Target, the cell division protein BolA from a Gammaproteobacteria bacterium: MEAEALKARLKSDLSAESVDVSLDGDRAAINVVAAVFEGLSRVKRQQMVYRYLNNEITSGAIHAVTISAKAPSER

Starting nanobody: QVQLQESGGGLVQAGGSLRLSCAASGSTSDIYQMGWYRQAPGKEREFVATIVLYDFPFYADSVKGRFTISRDNAKNTVYLQMNSLKPEDTAVYYCAVGFGDELSIRPEDLYWGQGTQVTVSS

Backbone model:
């Protein structure tokens, strides 16, 4: 999945206020700001993002990922 | 440093099951992922499964539906339940851990156990 496609999917499915996806080779840095994260633990927030990366990780398209998931109030 | 102790390998007939365990000790406070890789003779070490934090697993396509990874956070122990084993599952299985806040399946980003042999006979 291309960075722009992943960004669009995350923004749409999470109703995110902002999404930034940075790919450096096979490493991804994902930054998401969404109201759905309000009150959720780090683990739950990361789960919501990792589900969109399952195929990319298991296929080997992405070998490393960092995730920042914040509510708008935490920005 | 982290120390990894693997167990549960052995010889099993095709269709059988094994449960691998890997206990982490020492510097364990920042473990982000724990997982399993395998290497058959003449092949590259390949990803099998990893669990991020304590409840989000990823599986290689070749093992989905047959293998289940789980983690006991109180014991810093990861398990691999291997069901419906096939001769092609024969390999040395390696426990691997990653630290910090990055999920990685790159071998160079992980800390490795010594491996445990799994042999599946026809």
């Amino acid at each position: 999945m291309e960075a722009e496609a992943l960004k669009a999917r995350l923004k749409s499915d999470l109703s995110a206020e902002s999404v930034d996806v940075s790919l450096d080779g096979d490493r991804a840095a994902i930054n998401v700001v969404a109201a759905v994260f309000e009150g959720l633990s780090r683990v739950k927030r990361q789960q919501m993002v990792y589900r969109y990366l399952n195929n990319e990780i298991t296929s080997g398209a992405i070998h490393a990922v960092t995730i920042s998931a914040k509510a708008p109030s935490e920005r | 440093q982290v120390q990894l102790q693997e167990s549960g390998g052995g010889l099993v007939q095709a269709g059988g099951s094994l449960r691998l365990s890997c206990a982490a000790s020492g510097s364990t406070s920042d473990i982000y992922q724990m997982g399993w890789y395998r290497q058959a003779p003449g092949k590259e070490r390949e990803f099998v499964a990893t669990i991020v934090l304590y409840d989000f697993p990823f599986y290689a396509d070749s093992v989905k539906g047959r293998f289940t990874i789980s983690r006991d956070n109180a014991k810093n122990t990861v398990y691999l339940q291997m069901n419906s084993l096939k001769p092609e599952d024969t390999a040395v299985y390696y426990c691997a851990v990653g630290f910090g806040d990055e999920l990685s399946i790159r071998p160079e980003d992980l800390y490795w156990g010594q491996g445990t042999q799994v042999t599946v006979s026809s």

The site spans a helical face of BolA, from Arg42 to Thr58, and a neighbouring loop and strand, from His63 to Ile67, with Asp26 and Arg27 alongside. The nanobody's CDR1 and CDR2 lie against the helical face, while CDR3 pairs with the strand's backbone. Numbering is sequential along each chain and follows no antibody scheme. All structures and binding outcomes here are computed, and none is measured.

## Variant 1: CDR2 and CDR3

How would you rate D55I/R106Y: helps, hurts or neutral?

Prediction: Neutral, so the starting design remains the running best. Binder Asp55 only grazes target Val43, whereas isoleucine packs against Val43 and Gln47. Binder Arg106 forms a salt bridge with target Asp26 but sits near the like-charged Arg27. Tyrosine hydrogen-bonds to the former and packs against the latter, so gains and losses may cancel.

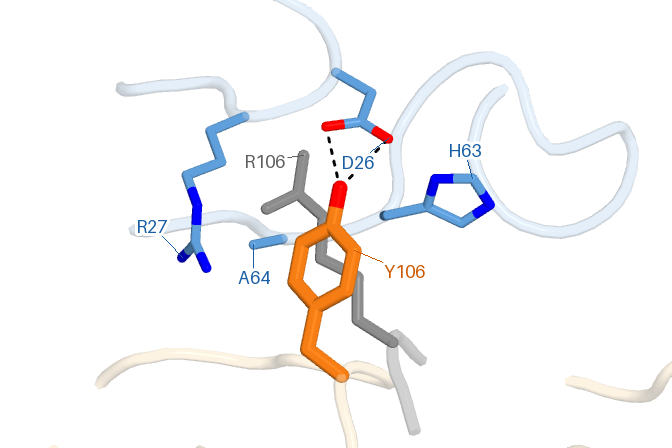
R106Y beside target Asp26, Arg27, His63 and Ala64, with the old side chain gray, the new one orange and the target's residues blue. In every panel, a dashed line is a polar contact in that particular model; the text counts only contacts that most of the models share.

## Variant 2: CDR3

What verdict would you give I105L for binding BolA?

Prediction: Favourable; binding goes up, and I105L enters the running best. Both side chains pack on target His63, and the backbone hydrogen bond to it persists. Binder Lys64 gains contact with target Thr58, while several CDR3 contacts disappear, including binder Asp109's salt bridge to target Arg27. Leucine's different branching may suit the loop, but the contacts do not explain the gain.

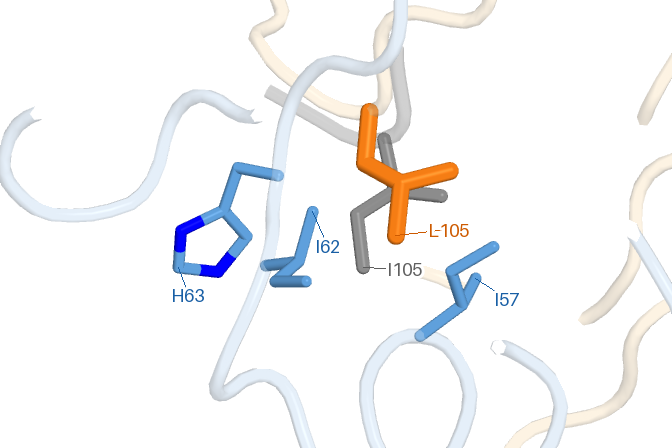
I105L near target Ile57, Ile62 and His63.

## Variant 3: CDR2

How does F58Y compare with the running best in affinity?

Prediction: It falls short. Binder Phe58 packs against target Tyr50, Asn54 and Ile57. Tyrosine keeps Ile57 and reaches Thr58 but leaves Tyr50 and Asn54, suggesting that the added hydroxyl displaces the ring from its seat.

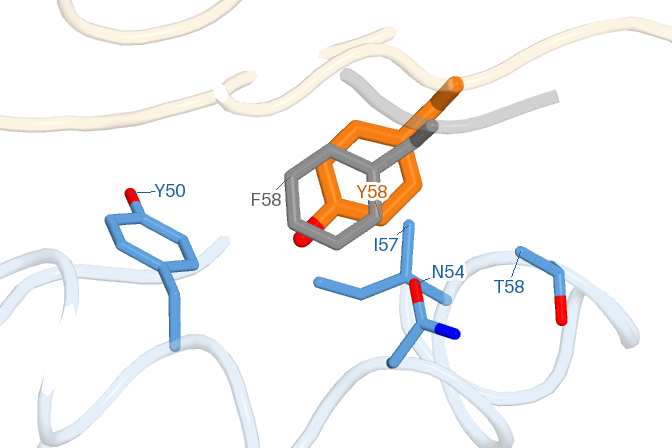
F58Y among target Tyr50, Asn54, Ile57 and Thr58.

## Variant 4: across the binding face

If we introduce Y32R/Y59N/L103R/D109N, should we expect the binder to improve?

Prediction: No, expect a steep decline, with no reliable model of the complex. In the running best, binder Tyr32 hydrogen-bonds to target Gln46 and Tyr50, and binder Leu103 packs on Tyr50, while binder Tyr59 and Asp109 make little contact. Placing arginines near target Arg42 may be costly, though no single mutation can be blamed.

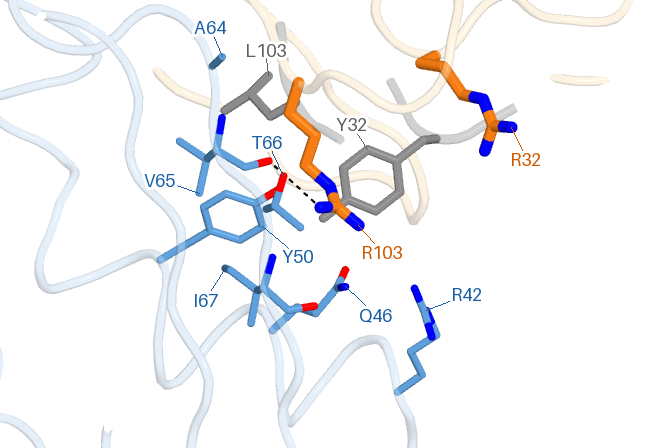
L103R and Y32R near target Arg42, Gln46, Tyr50 and Val65.

## Variant 5: across the binding face

Is binding enhanced by Y32R/L53W/Y59S/R106T?

Prediction: No, it is greatly diminished, and the binder finds no convincing placement. The variant replaces Tyr32 again, removes Arg106's salt-bridging charge and puts a bulky tryptophan where binder Leu53 fits against target Val43 and Gln46. Any of these could contribute.

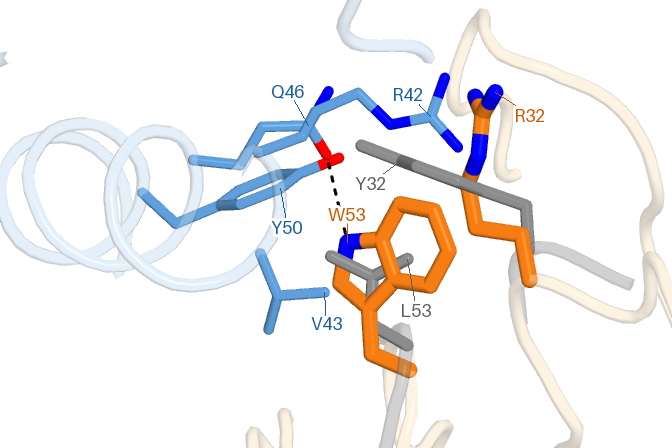
L53W and Y32R near target Arg42, Val43, Gln46 and Tyr50.

## Variant 6: CDR3

Does R106Y undermine what the running best already does well?

Prediction: No, it keeps pace, but is not carried forward. The binder's tyrosine hydrogen-bonds to target Asp26 and packs on Arg27, His63 and Ala64. Added packing and relief of charge repulsion appear to offset the lost salt bridge.

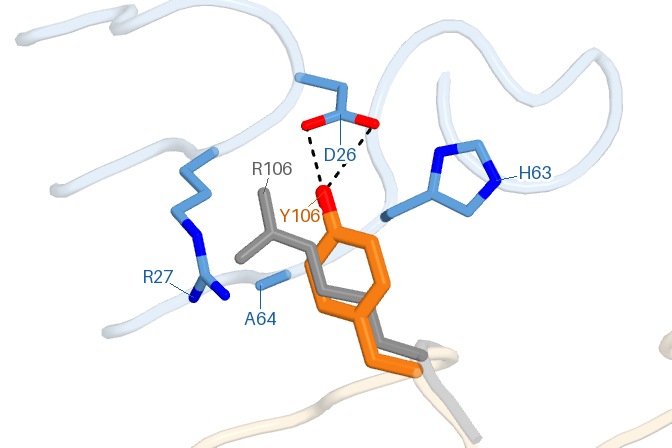
R106Y beside target Asp26, Arg27, His63 and Ala64.

## Variant 7: CDR3

Does D109Y help, hurt or make no difference?

Prediction: It hurts. Binder Asp109 has no stable contact in the running best, and tyrosine only brushes target Arg27. A negative charge near that arginine may be useful even without a persistent salt bridge.

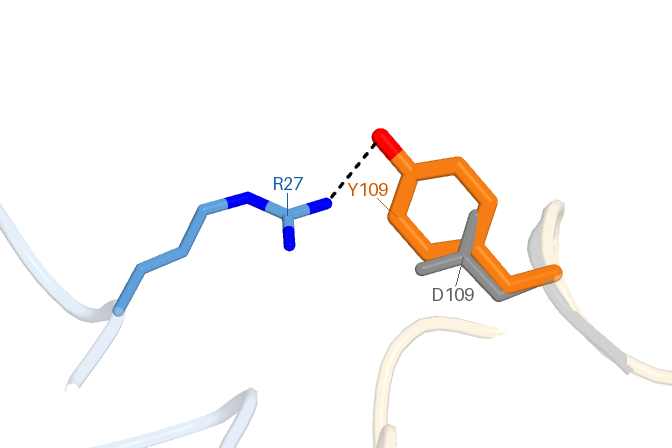
D109Y near target Arg27.

## Variant 8: CDR3

What is your verdict on L105Y/R106W?

Prediction: Unfavourable; binding goes down. Binder Tyr105 keeps the contacts with target His63 and adds packing on Ile57. Binder Trp106 rests against target Asp26 and His63, but offers the aspartate neither arginine's salt bridge nor tyrosine's hydrogen bond. That loss, or crowding by adjacent large rings, may outweigh the extra packing.

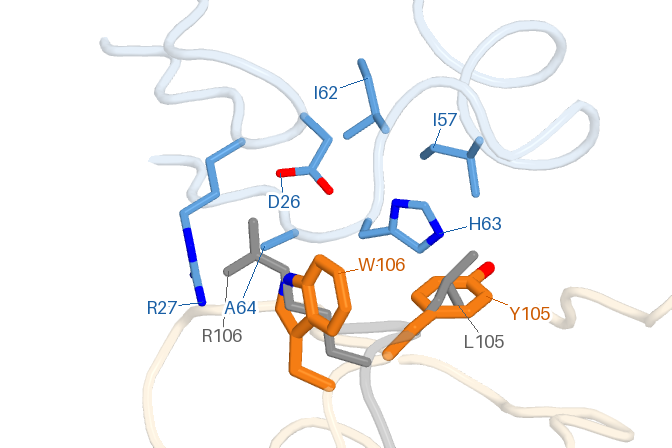
R106W and L105Y near target Asp26, Arg27, Ile57 and His63.

## Variant 9: CDR2 and CDR3

How does the affinity of P57S/S104G compare with that of the running best?

Prediction: It is lower. Binder position 57 makes no lasting contact either way, and position 104 only skims target His63 and Ala64. The contacts offer no explanation, although removing proline and adding glycine could both loosen the loops.

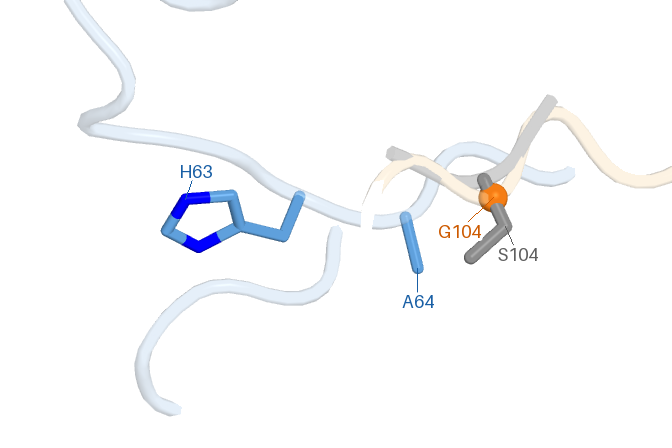
S104G beside target His63 and Ala64.

## Variant 10: CDR1 and CDR3

Should we expect Y32F/L105E to improve the binder?

Prediction: No, expect a large decline and no dependable bound structure. Phenylalanine lacks the hydroxyl that lets binder Tyr32 hydrogen-bond to target Gln46 and Tyr50. Glutamate brings a charge to where binder Leu105 packs on target His63. Their effects cannot be separated.

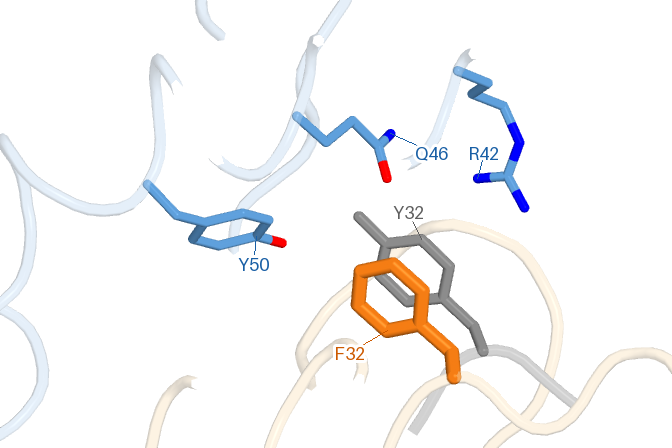
Y32F near target Arg42, Gln46 and Tyr50.

## Variant 11: CDR2 and CDR3

Does Y54T/F56L/Y59D/L103K enhance binding?

Prediction: No, binding drops sharply, and the complex cannot be modelled with confidence. The variant shrinks binder Tyr54, which covers target Val43, and binder Phe56, which lies on target Gln47, Tyr50 and Arg51. It also charges binder positions 59 and 103. Lysine seems a poor substitute for leucine against target Tyr50, but this variant does not isolate it.

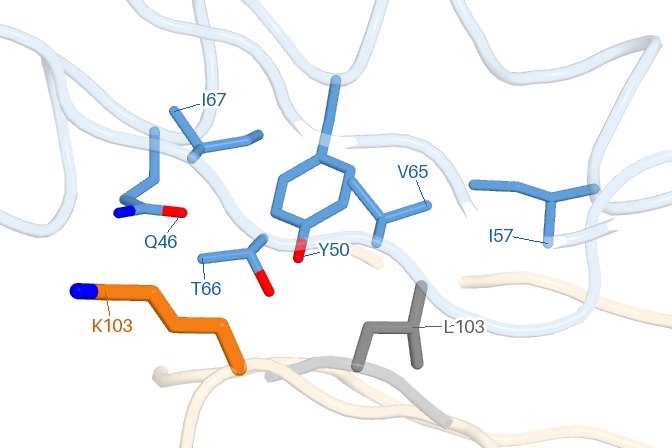
L103K laid onto the earlier design's pose, near target Tyr50, Ile57 and Val65.

## Variant 12: CDR2 and CDR3

Does L53N/F58L/G100A/S104Y undermine the running best?

Prediction: Yes, severely, leaving no trustworthy binding arrangement. Binder Leu53 turns polar and Phe58 loses its ring, both on the target's helical face. Binder Gly100 and Ser104, which lie close to target Arg42 and His63 respectively, grow larger. Lost packing and crowding are both plausible causes.

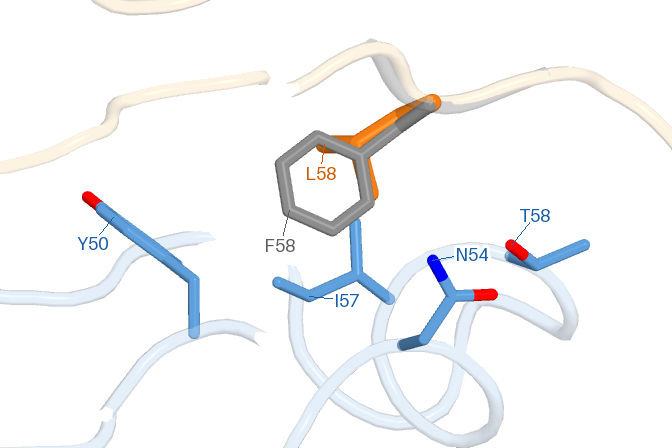
F58L laid onto the earlier design's pose, near target Tyr50, Asn54, Ile57 and Thr58.

## Variant 13: CDR1

Would you rate Y32H as helpful, harmful or neutral?

Prediction: Harmful. Histidine keeps the hydrogen bond to target Tyr50 but loses the one to Gln46, along with tyrosine's packing on Arg42, Gln46 and Tyr50. The smaller ring probably fills this space less well.

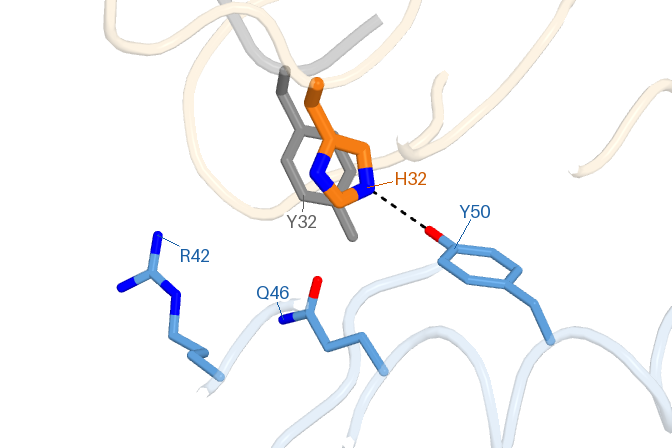
Y32H near target Arg42, Gln46 and Tyr50.

## Variant 14: CDR3

What verdict does D101N/L103R deserve?

Prediction: Unfavourable; binding weakens. Binder Asn101 gains hydrogen bonds to the backbone of target Ile67, and binder Arg103 to that of target Ile62 and His63. However, target Tyr50 loses packing from binder positions 103 and 58, as well as its hydrogen bond with binder Tyr32. The new polar contacts apparently cannot repay the disruption around that ring.

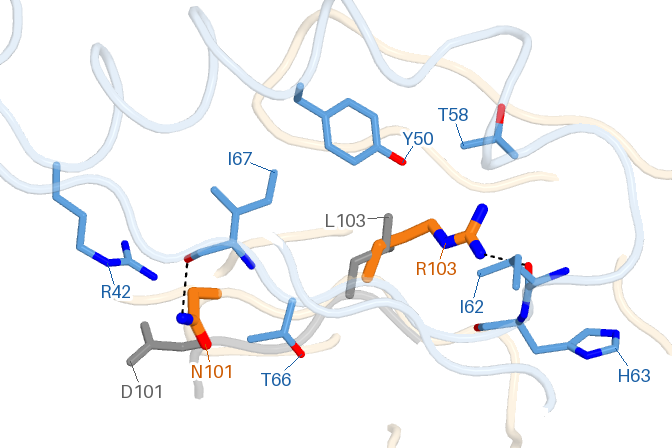
L103R and D101N near target Arg42, Tyr50, Ile62, His63 and Ile67.

## Variant 15: CDR2

How does F56L measure up to the running best in affinity?

Prediction: It outperforms it and is carried forward. Leucine keeps phenylalanine's packing on target Gln47 and Tyr50, and trades Arg51 for Gln46. Binder Leu53 also reaches target Arg42, so the smaller side chain may let CDR2 settle differently against the helix.

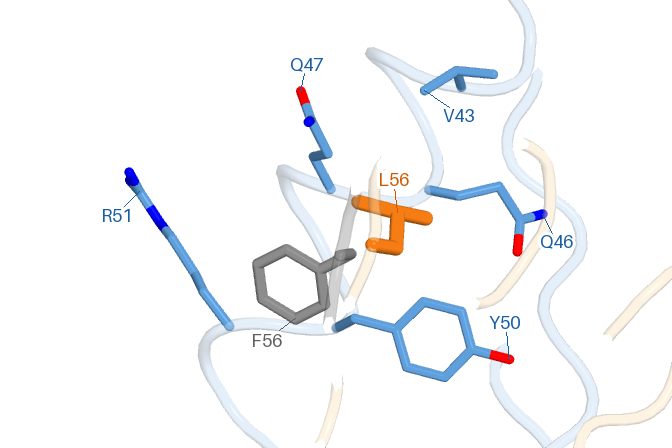
F56L near target Gln46, Gln47, Tyr50 and Arg51.

## Variant 16: CDR1 and CDR3

If we introduce Q33N/R106Y, should the binder improve?

Prediction: Yes, improvement is expected, and both mutations join the running best. Binder Tyr106 replaces the salt bridge to target Asp26 with a hydrogen bond and packs on Asp26, Arg27 and His63. Binder position 33 has no stable contact before or after. Elsewhere, binder Asp55 and Glu102 gain hydrogen bonds to target Gln47 and Thr66 respectively. Since R106Y alone is neutral in variant 6, the gain may depend on Asn33 or on the Leu56 background.

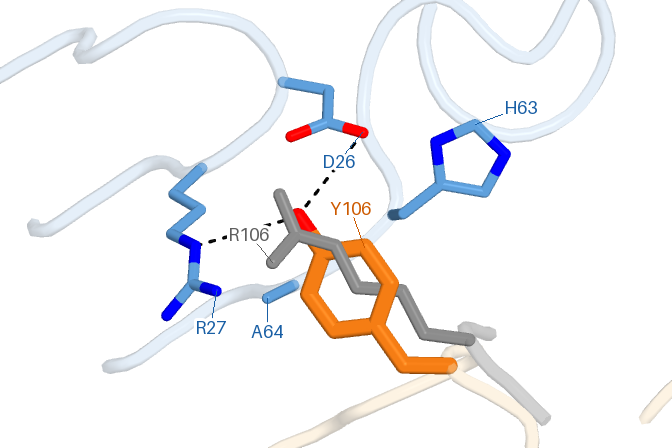
R106Y beside target Asp26, Arg27, His63 and Ala64.

## Variant 17: CDR3

Is binding enhanced by E102V?

Prediction: No, it is greatly diminished. Valine still packs on target Thr66 but cannot make glutamate's hydrogen bond to it, and binder Leu53 loses contact with target Tyr50. These losses may matter in this background, though they seem small for so large a drop.

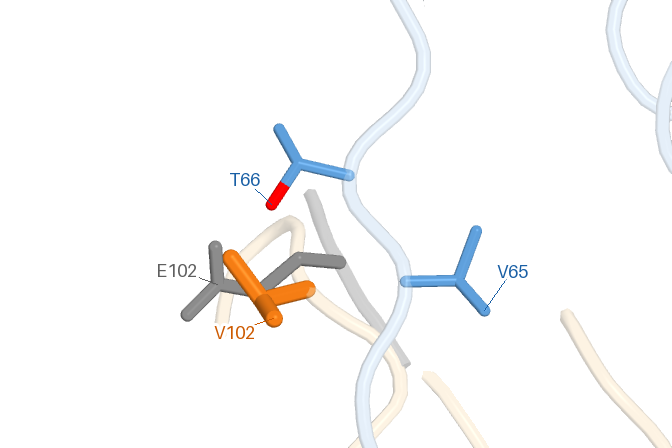
E102V beside target Val65 and Thr66.

## Variant 18: CDR2 and CDR3

Does D55E/L56F/F99Q/E102V undermine what the running best does well?

Prediction: No, it builds on it and becomes the running best. Binder Glu55 packs on target Gln47 in place of aspartate's hydrogen bond, and the restored Phe56 spans target Gln47, Tyr50 and Arg51. Binder position 99 stays without a steady contact, and Val102 only grazes the target strand. Binder Asp30 gains a salt bridge to target Arg42, while binder Tyr32 loses its hydrogen bonds. The set succeeds despite including E102V and reversing F56L, which suggests that these positions depend on their surroundings. No one mutation can take the credit.

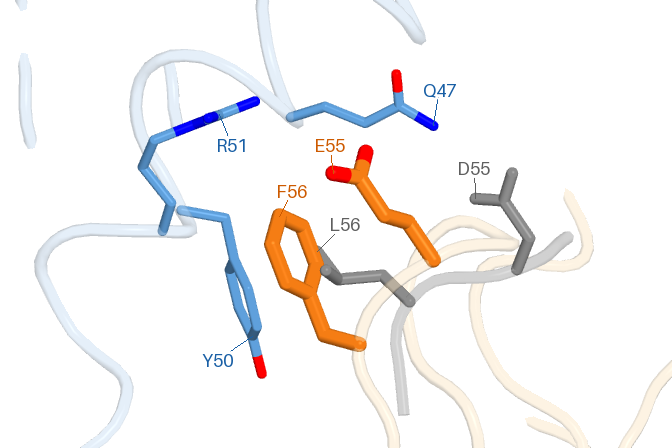
L56F and D55E against target Gln47, Tyr50 and Arg51.

## The resulting design

Variant 18 is the best overall, with a confidently modelled interface and far stronger predicted binding than the start. Its net mutations are Q33N/D55E/F99Q/E102V/I105L/R106Y.

Final nanobody: QVQLQESGGGLVQAGGSLRLSCAASGSTSDIYNMGWYRQAPGKEREFVATIVLYEFPFYADSVKGRFTISRDNAKNTVYLQMNSLKPEDTAVYYCAVGQGDVLSLYPEDLYWGQGTQVTVSS

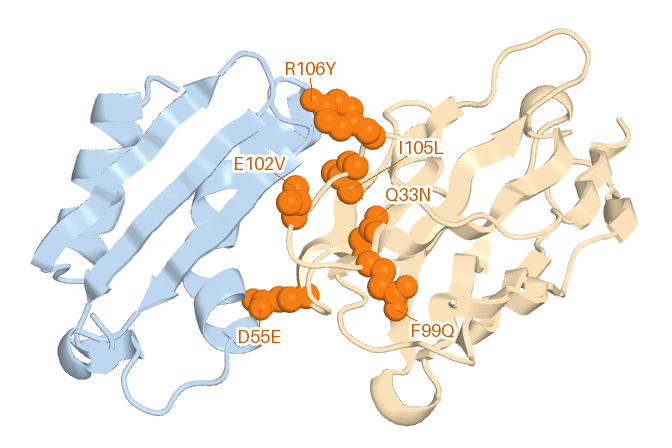
The final complex, with the target pale blue, the binder pale orange and side chains that differ from the start as orange spheres.

## What BolA wants from a binder

The predictions favor a nonpolar cluster around target Tyr50, supplied by binder Val52, Leu53, Phe56, Phe58 and Leu103. Position 58 does better with phenylalanine than tyrosine, while position 56 accepts leucine or phenylalanine depending on context. Binder Tyr54 covers target Val43 nearby.

Along the target's loop and strand, they favor backbone pairing from binder Leu103 to target Val65 and from binder Leu105 to target His63. At binder position 106, arginine or tyrosine provides a polar partner for target Asp26. Acidic residues suit target Arg42, which forms salt bridges with binder Asp30 and Asp101 in the final model.

The predictions argue against histidine at binder position 32, tyrosine at 109 and valine at 102 without accompanying changes. Every variant that replaces Tyr32 or puts a positive charge at 103 fares worse, though most carry other mutations too. Above all, they favor keeping target Tyr50 well packed, even where a mutation offers new hydrogen bonds elsewhere.